Reading the interface between a nanobody and a DUF2188 protein

The target is a DUF2188 domain-containing protein from Phenylobacterium, possibly a single domain of it: MRTIEIVPAEGGWMVRSDAVENDLFFKSGASAESAAIRLAQGLADAGEHSDVQIYLRDGSLARRFTVPSIKRLEDVMALEMA

The starting binder is a 124-residue nanobody: QVQLQESGGGLVQAGDSLRLSCAASGRTFSIDFMGWFRQAPGKEREFVAGIMLNPRITHYADFVKGRFTISRDNVKNTVYLQMNSLKPEDTAVYYCAALRGGDLYTGEGVKVYWGQGTQVTVSS

Predicted structure:
Amino acid sequence: MRTIEIVPAEGGWMVRSDAVENDLFFKSGASAESAAIRLAQGLADAGEHSDVQIYLRDGSLARRFTVPSIKRLEDVMALEMA
Amino acid sequence: QVQLQESGGGLVQAGDSLRLSCAASGRTFSIDFMGWFRQAPGKEREFVAGIMLNPRITHYADFVKGRFTISRDNVKNTVYLQMNSLKPEDTAVYYCAALRGGDLYTGEGVKVYWGQGTQVTVSS
């Protein structure tokens, strides 16, 4: 599982992940969220599950969600069918 | 409980397009994922395309390769599968599925709902 975090930064927002070499800076939260979603999408396409955490300016966790790989989705669907 | 109703299947020629629809009704407020699977005679059911509903994240099987597009109408609780450049090997029953609640990583507490299926037949 990979992690993706959106954290506040001076003048904008930072996207951090163990899947990228360097932190990515964005001026808007919307741009940061879009980038995090694109990274999560690419990881899912590569067979990796990711955990996305979005923080507010005060450091509190605003939102957390997971982006499963296609294989994980298939496995979950198969469990409910059994 | 959620009810799923597919529509839009039919008989078409290779190279044609079709648009499948899946309307969700009932307790739809906590649906996390909707998607499409297909099953050809003598084969196992396989994933085609899916969409996470919040945030919006799309997934496509490799064999789709840009030919199919999944989309959602939030107002109508309906997802669509636009199928372009259809091939005879796309012939199958296409099923809509929805996932409600739970943990998508572990599968714990997830409720799965299936539609009745809609036949797509692509002649050469």

The site spans a target helix bearing I37 and Q41, a strand from R63 to V67, the loop residue P68, and a largely hydrophobic stretch from I70 to M81. The binder's CDR2 meets the first helix and the strand, while CDR1, CDR3 and several framework residues cover the remainder. Numbering is sequential along each chain, not an antibody scheme. All structures and binding outcomes here are computed, and none is measured.

The first trial is L104I+V110N+V112R in CDR3. L104 rests on target P68, V110 on V76, and V112 on M77 and E80. With these changes, the complex is predicted to be about as stable as the starting one. I104 keeps its contact, N110 only grazes target V76, and R112 lies along V76, M77 and L79, hydrogen bonding to the L79 backbone. Gains and losses may cancel, and the changes are dropped.

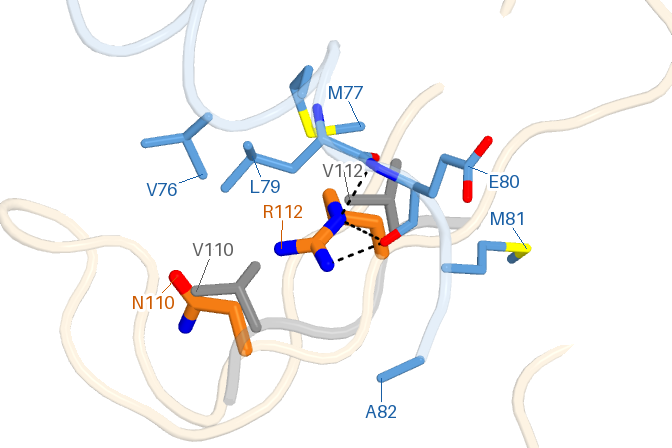
V112R and V110N near target V76, M77 and L79, with old side chains gray, new ones orange and target residues blue. Each close-up shows one of several predicted models, with close polar atoms joined by dashes; the discussion ignores those that don't recur across predictions.

Next is Y105F, where the CDR3 tyrosine touches target M1 and H49 and makes a backbone hydrogen bond to R72. The variant is expected to associate about as readily as the running best. Phenylalanine keeps these contacts, so the hydroxyl seems dispensable in this pose. The starting design stays.

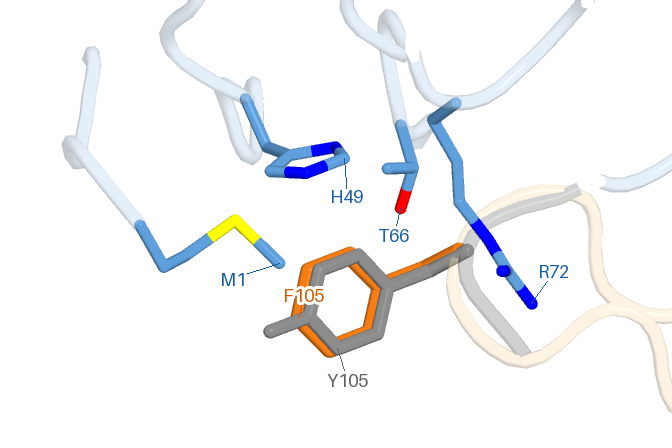
Y105F with target M1, H49 and R72.

H59L replaces a CDR2 histidine that lies against target I70 and L73. Predicted recognition improves over the running best, and the change is carried forward. L59 now meets target Q41, while binder F47 picks up L73 and a backbone hydrogen bond to E74. A nonpolar side chain probably suits this greasy neighborhood better than an imidazole, and may let its neighbors settle.

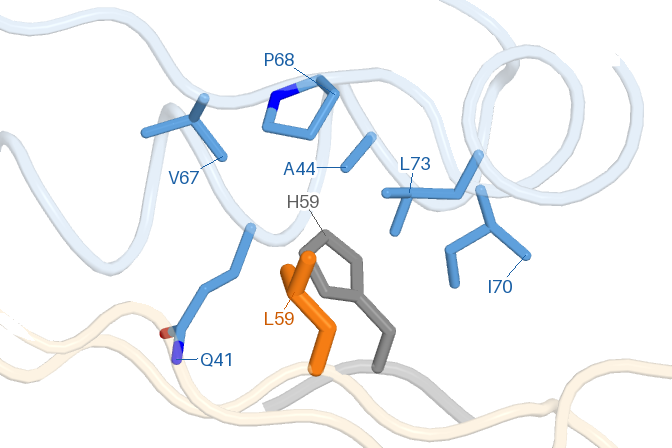
H59L among target Q41, I70 and L73.

In I57N+T106D, CDR2's I57 starts against target I37, Q41 and F65, and CDR3's T106 has a backbone hydrogen bond to R72. The pair is a predicted loss for binding and is dropped. The binder takes a different pose, with neither new residue in steady contact. Putting an amide on a hydrophobic patch is a plausible cause, though the aspartate may contribute.

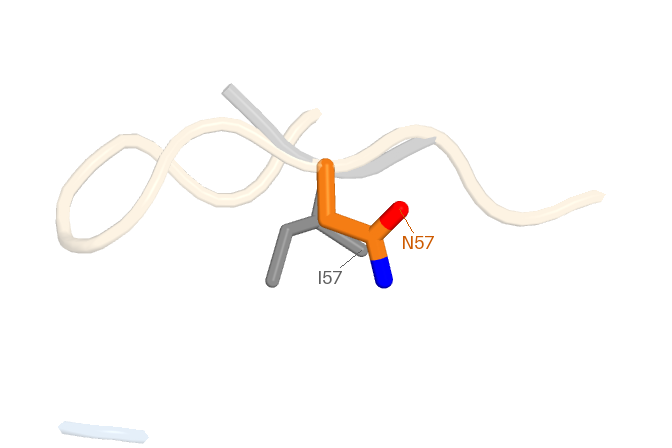
I57N, with the old binder laid onto the new pose and no target residue near enough to draw.

The next trial is F33G+L99I+G107T. F33 in CDR1 covers target L73; in CDR3, L99 touches M77 and G107 grazes R72 and V76. The modelled complex is less stable than the running best, which stands. I99 holds target M77 and T107 reaches V76, but G33 touches nothing steadily and binder V110 loses V76. Uncovering target L73 may be the cost, though no change is isolated.

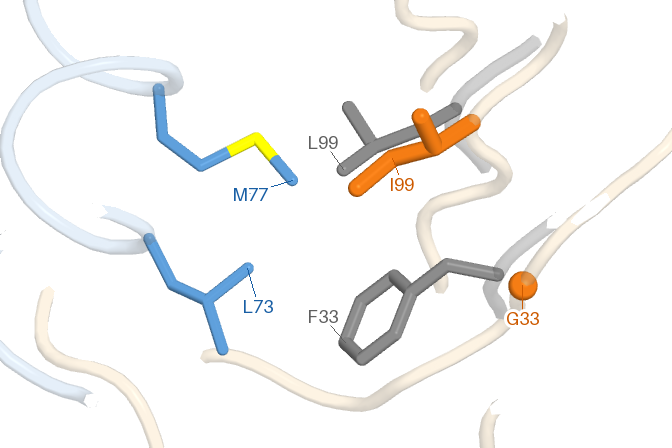
L99I and F33G with target L73 and M77.

I57V+L104S+G107R alters the residue on target I37, Q41 and F65, the leucine on P68, and the glycine near R72 and V76. This variant is predicted to associate about as readily as the running best and is not kept. V57 retains target I37 and Q41, S104 brushes R72, and R107 reaches L79. Binder Y105 gains target T66 and P68, which may compensate for the missing leucine.

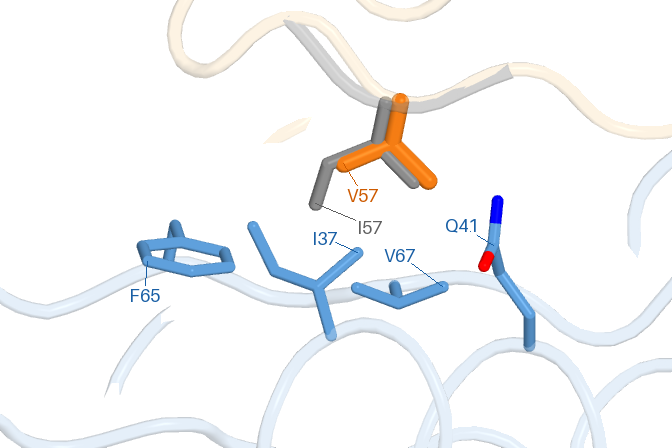
I57V with target I37, Q41, F65 and V67.

G101A+T106N changes a CDR3 glycine with no steady contact and the threonine whose backbone bonds to target R72. Computed recognition is improved, and both changes join the running best. A101 nestles against target T66 and P68, while N106 makes no steady contact. Binder F33 gains P68, L59 gains A44, and the N54 backbone bonds to R63. The added methyl may fill a gap and steady the loop, but the two changes share the credit.

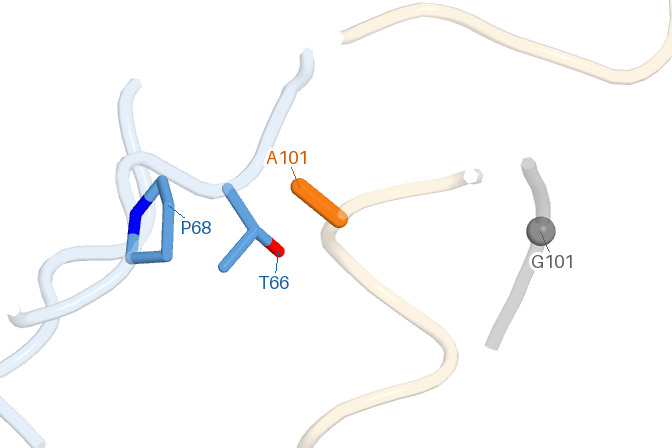
G101A beside target T66 and P68, with the old binder laid onto the new pose.

L104P+G107W follows. By now L104 lies against target P68, R72 and V76, with a backbone hydrogen bond to R72, and G107 has no steady partner. The pair is a loss for predicted binding and is discarded. W107 takes over target P68 and the R72 bond, and both new residues hydrogen bond to T66. Binder F33 loses P68 and F47 loses L73, suggesting that the rearranged loop unsettles the hydrophobic center.

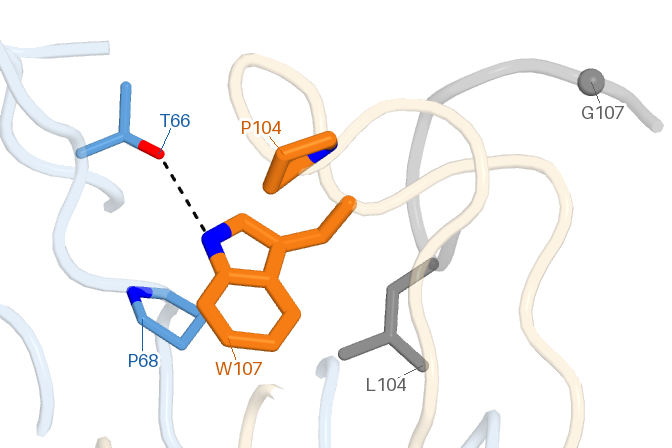
L104P and G107W near target T66 and P68, with the old binder laid onto the new pose.

In R56P+L104P+Y105H, CDR2's R56 only skims target I37, and L104 sits as just described. Y105 now touches target H49, T66, P68 and R72 and hydrogen bonds to S69. The complex is expected to be far less stable, so the running best stays. None of the new residues holds a steady contact. Prolines in both loops may deny them the shapes they need.

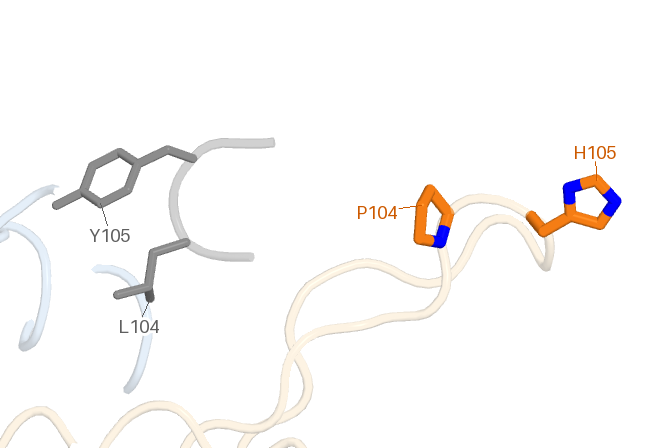
Y105H and L104P, with the old binder laid onto the new pose and no target residue within drawing range.

N54L+I57K+L59N falls entirely in CDR2. The N54 backbone bonds to target R63, I57 touches I37, Q41, F65 and V67, and L59 touches Q41 and A44. The variant is predicted to associate far less readily and is dropped. No reliable pose emerges, so its contacts cannot be read. Replacing hydrophobic anchors with charged and polar groups is a likely cause, although N54L may also matter.

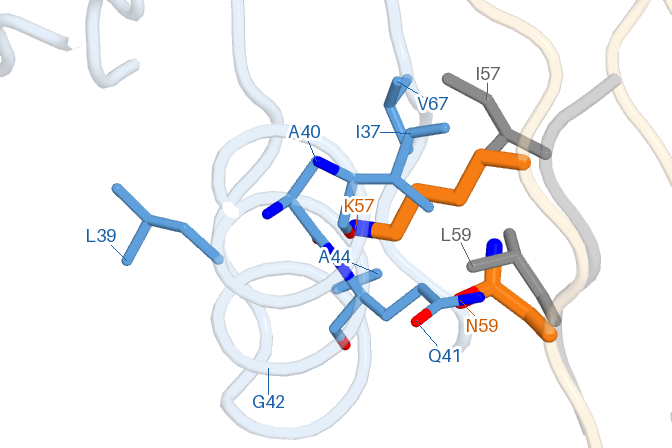
I57K and L59N near target I37, Q41, A44 and V67, with the variant laid onto the earlier design's pose.

G107W is then tried alone, at a glycine with no steady target contact. Predicted recognition is poorer than in the running best, and the glycine stays. The tryptophan lies on target T66 and P68 and bonds to the T66 backbone, but binder F33 and A101 lose P68, and L104 loses its bond to R72. The bulky ring appears to compete for surface that is already well covered.

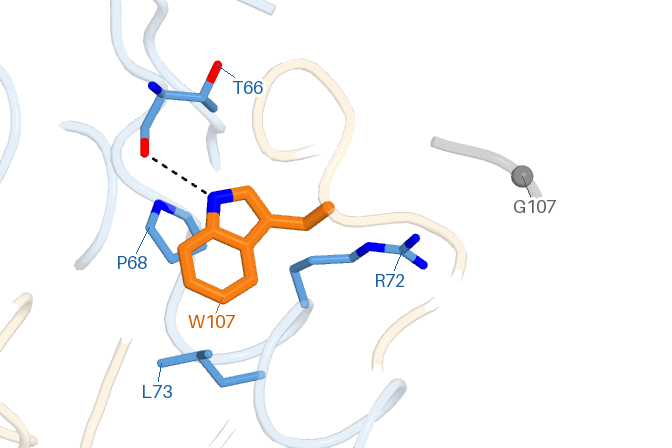
G107W with target T66, P68 and R72, the old binder laid onto the new pose.

L104P alone replaces the leucine on target P68, R72 and V76. It is a large predicted loss for binding and is not kept. Only its backbone bond to R72 survives, and binder F33, N54 and L59 also lose contacts. Since isoleucine and serine are tolerated in earlier combinations, proline's backbone constraint may matter as much as the missing bulk.

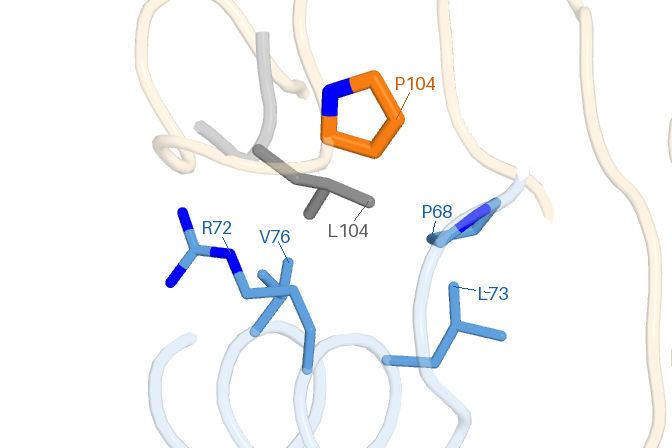
L104P with target P68, R72, L73 and V76.

L59T changes the leucine against target Q41 and A44. With this change, the modelled complex is far less stable, and leucine stays. T59 touches target I70 instead, and binder Y105 lets go of P68, S69 and R72. A short, polar side chain probably cannot fill the space beside the target helix, and the effect seems to reach CDR3.

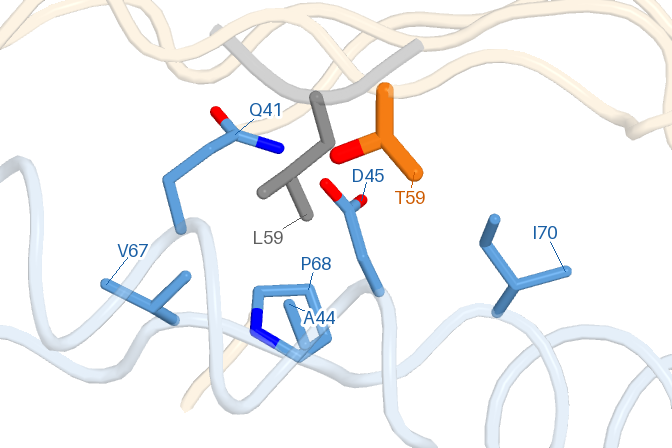
L59T among target Q41, A44 and I70.

Y105H+G107W alters the tyrosine spanning target H49, T66, P68, S69 and R72, along with the uncontacted glycine. The variant is expected to associate less readily than the running best and is dropped. H105 only brushes target M1, and W107 skims R72 and V76. Because G107W is unfavorable by itself, the histidine cannot be singled out.

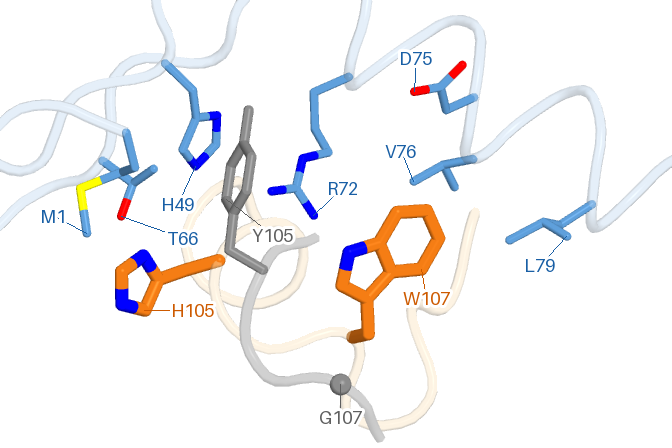
Y105H and G107W near target M1, R72 and V76.

In F33W+T58N+V110L, F33 starts on target P68 and L73, the backbone of CDR2's T58 bonds to Q41, and V110 touches V76. Computed recognition is far poorer, and the changes are discarded. N58 and L110 preserve their contacts, but W33 loses target L73, while binder A101 loses P68. The indole may be too large for this crowded spot, though it is not tested alone.

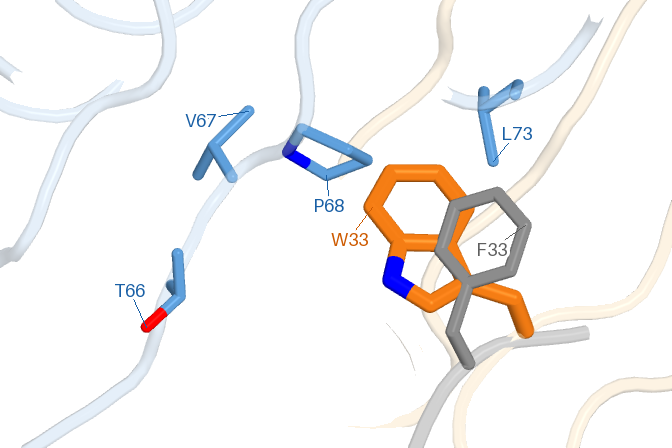
F33W with target P68 and L73.

F33M+M52L+Y105H changes the phenylalanine on target P68 and L73, a CDR2 methionine that grazes F65, T66 and P68, and the tyrosine reaching from H49 to R72. The set is a predicted gain for binding and is carried forward. M33 keeps both contacts, L52 settles on target V67, and H105 rests on M1 and H49. Binder L104 gains L73 and V110 gains L79. Aliphatic side chains may fit the center more closely, but no single change can claim the gain.

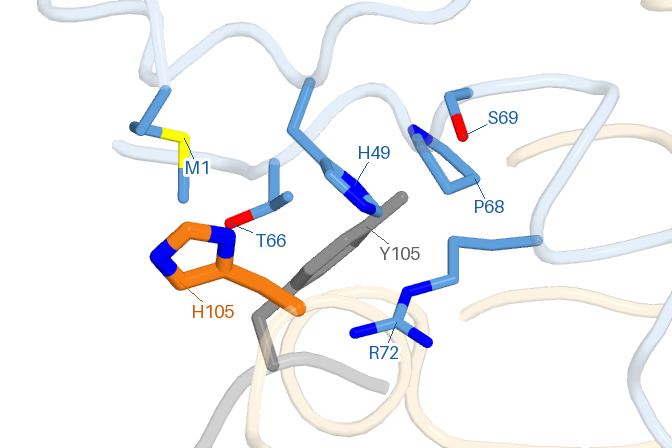
Y105H with target M1, H49 and R72.

The best design carries F33M+M52L+H59L+G101A+Y105H+T106N. It is predicted to bind far better than the start, with a confidently modelled interface: QVQLQESGGGLVQAGDSLRLSCAASGRTFSIDMMGWFRQAPGKEREFVAGILLNPRITLYADFVKGRFTISRDNVKNTVYLQMNSLKPEDTAVYYCAALRAGDLHNGEGVKVYWGQGTQVTVSS

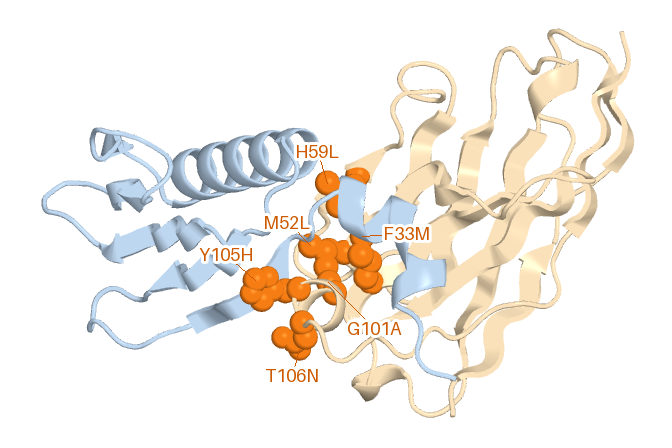
The final complex, with the target pale blue, the binder pale orange and side chains that differ from the start as orange spheres.

The predictions favor a binder that covers target V67, P68, I70 and L73 with closely fitting nonpolar side chains. Leucine at binder position 59 has the most direct support, and leucine is also preferred over proline at 104. M33, L52 and A101 complete this center, though each is supported only in combination. Position 57 appears to need a hydrophobic residue facing target I37 and F65, flanked by hydrogen bonds from binder N54 to target R63 and from the T58 backbone to Q41. Binder framework residues F37, F47 and W114, never varied, cover the helical stretch from I70 to M77. Position 105 accommodates different aromatic rings, depending on context.

The predictions disfavor proline at binder position 104, tryptophan at 107 and threonine at 59. Less directly, they argue against polar residues at 57 and either glycine or tryptophan at 33. A new contact seems to help most when it leaves the existing cover of target P68 and L73 in place.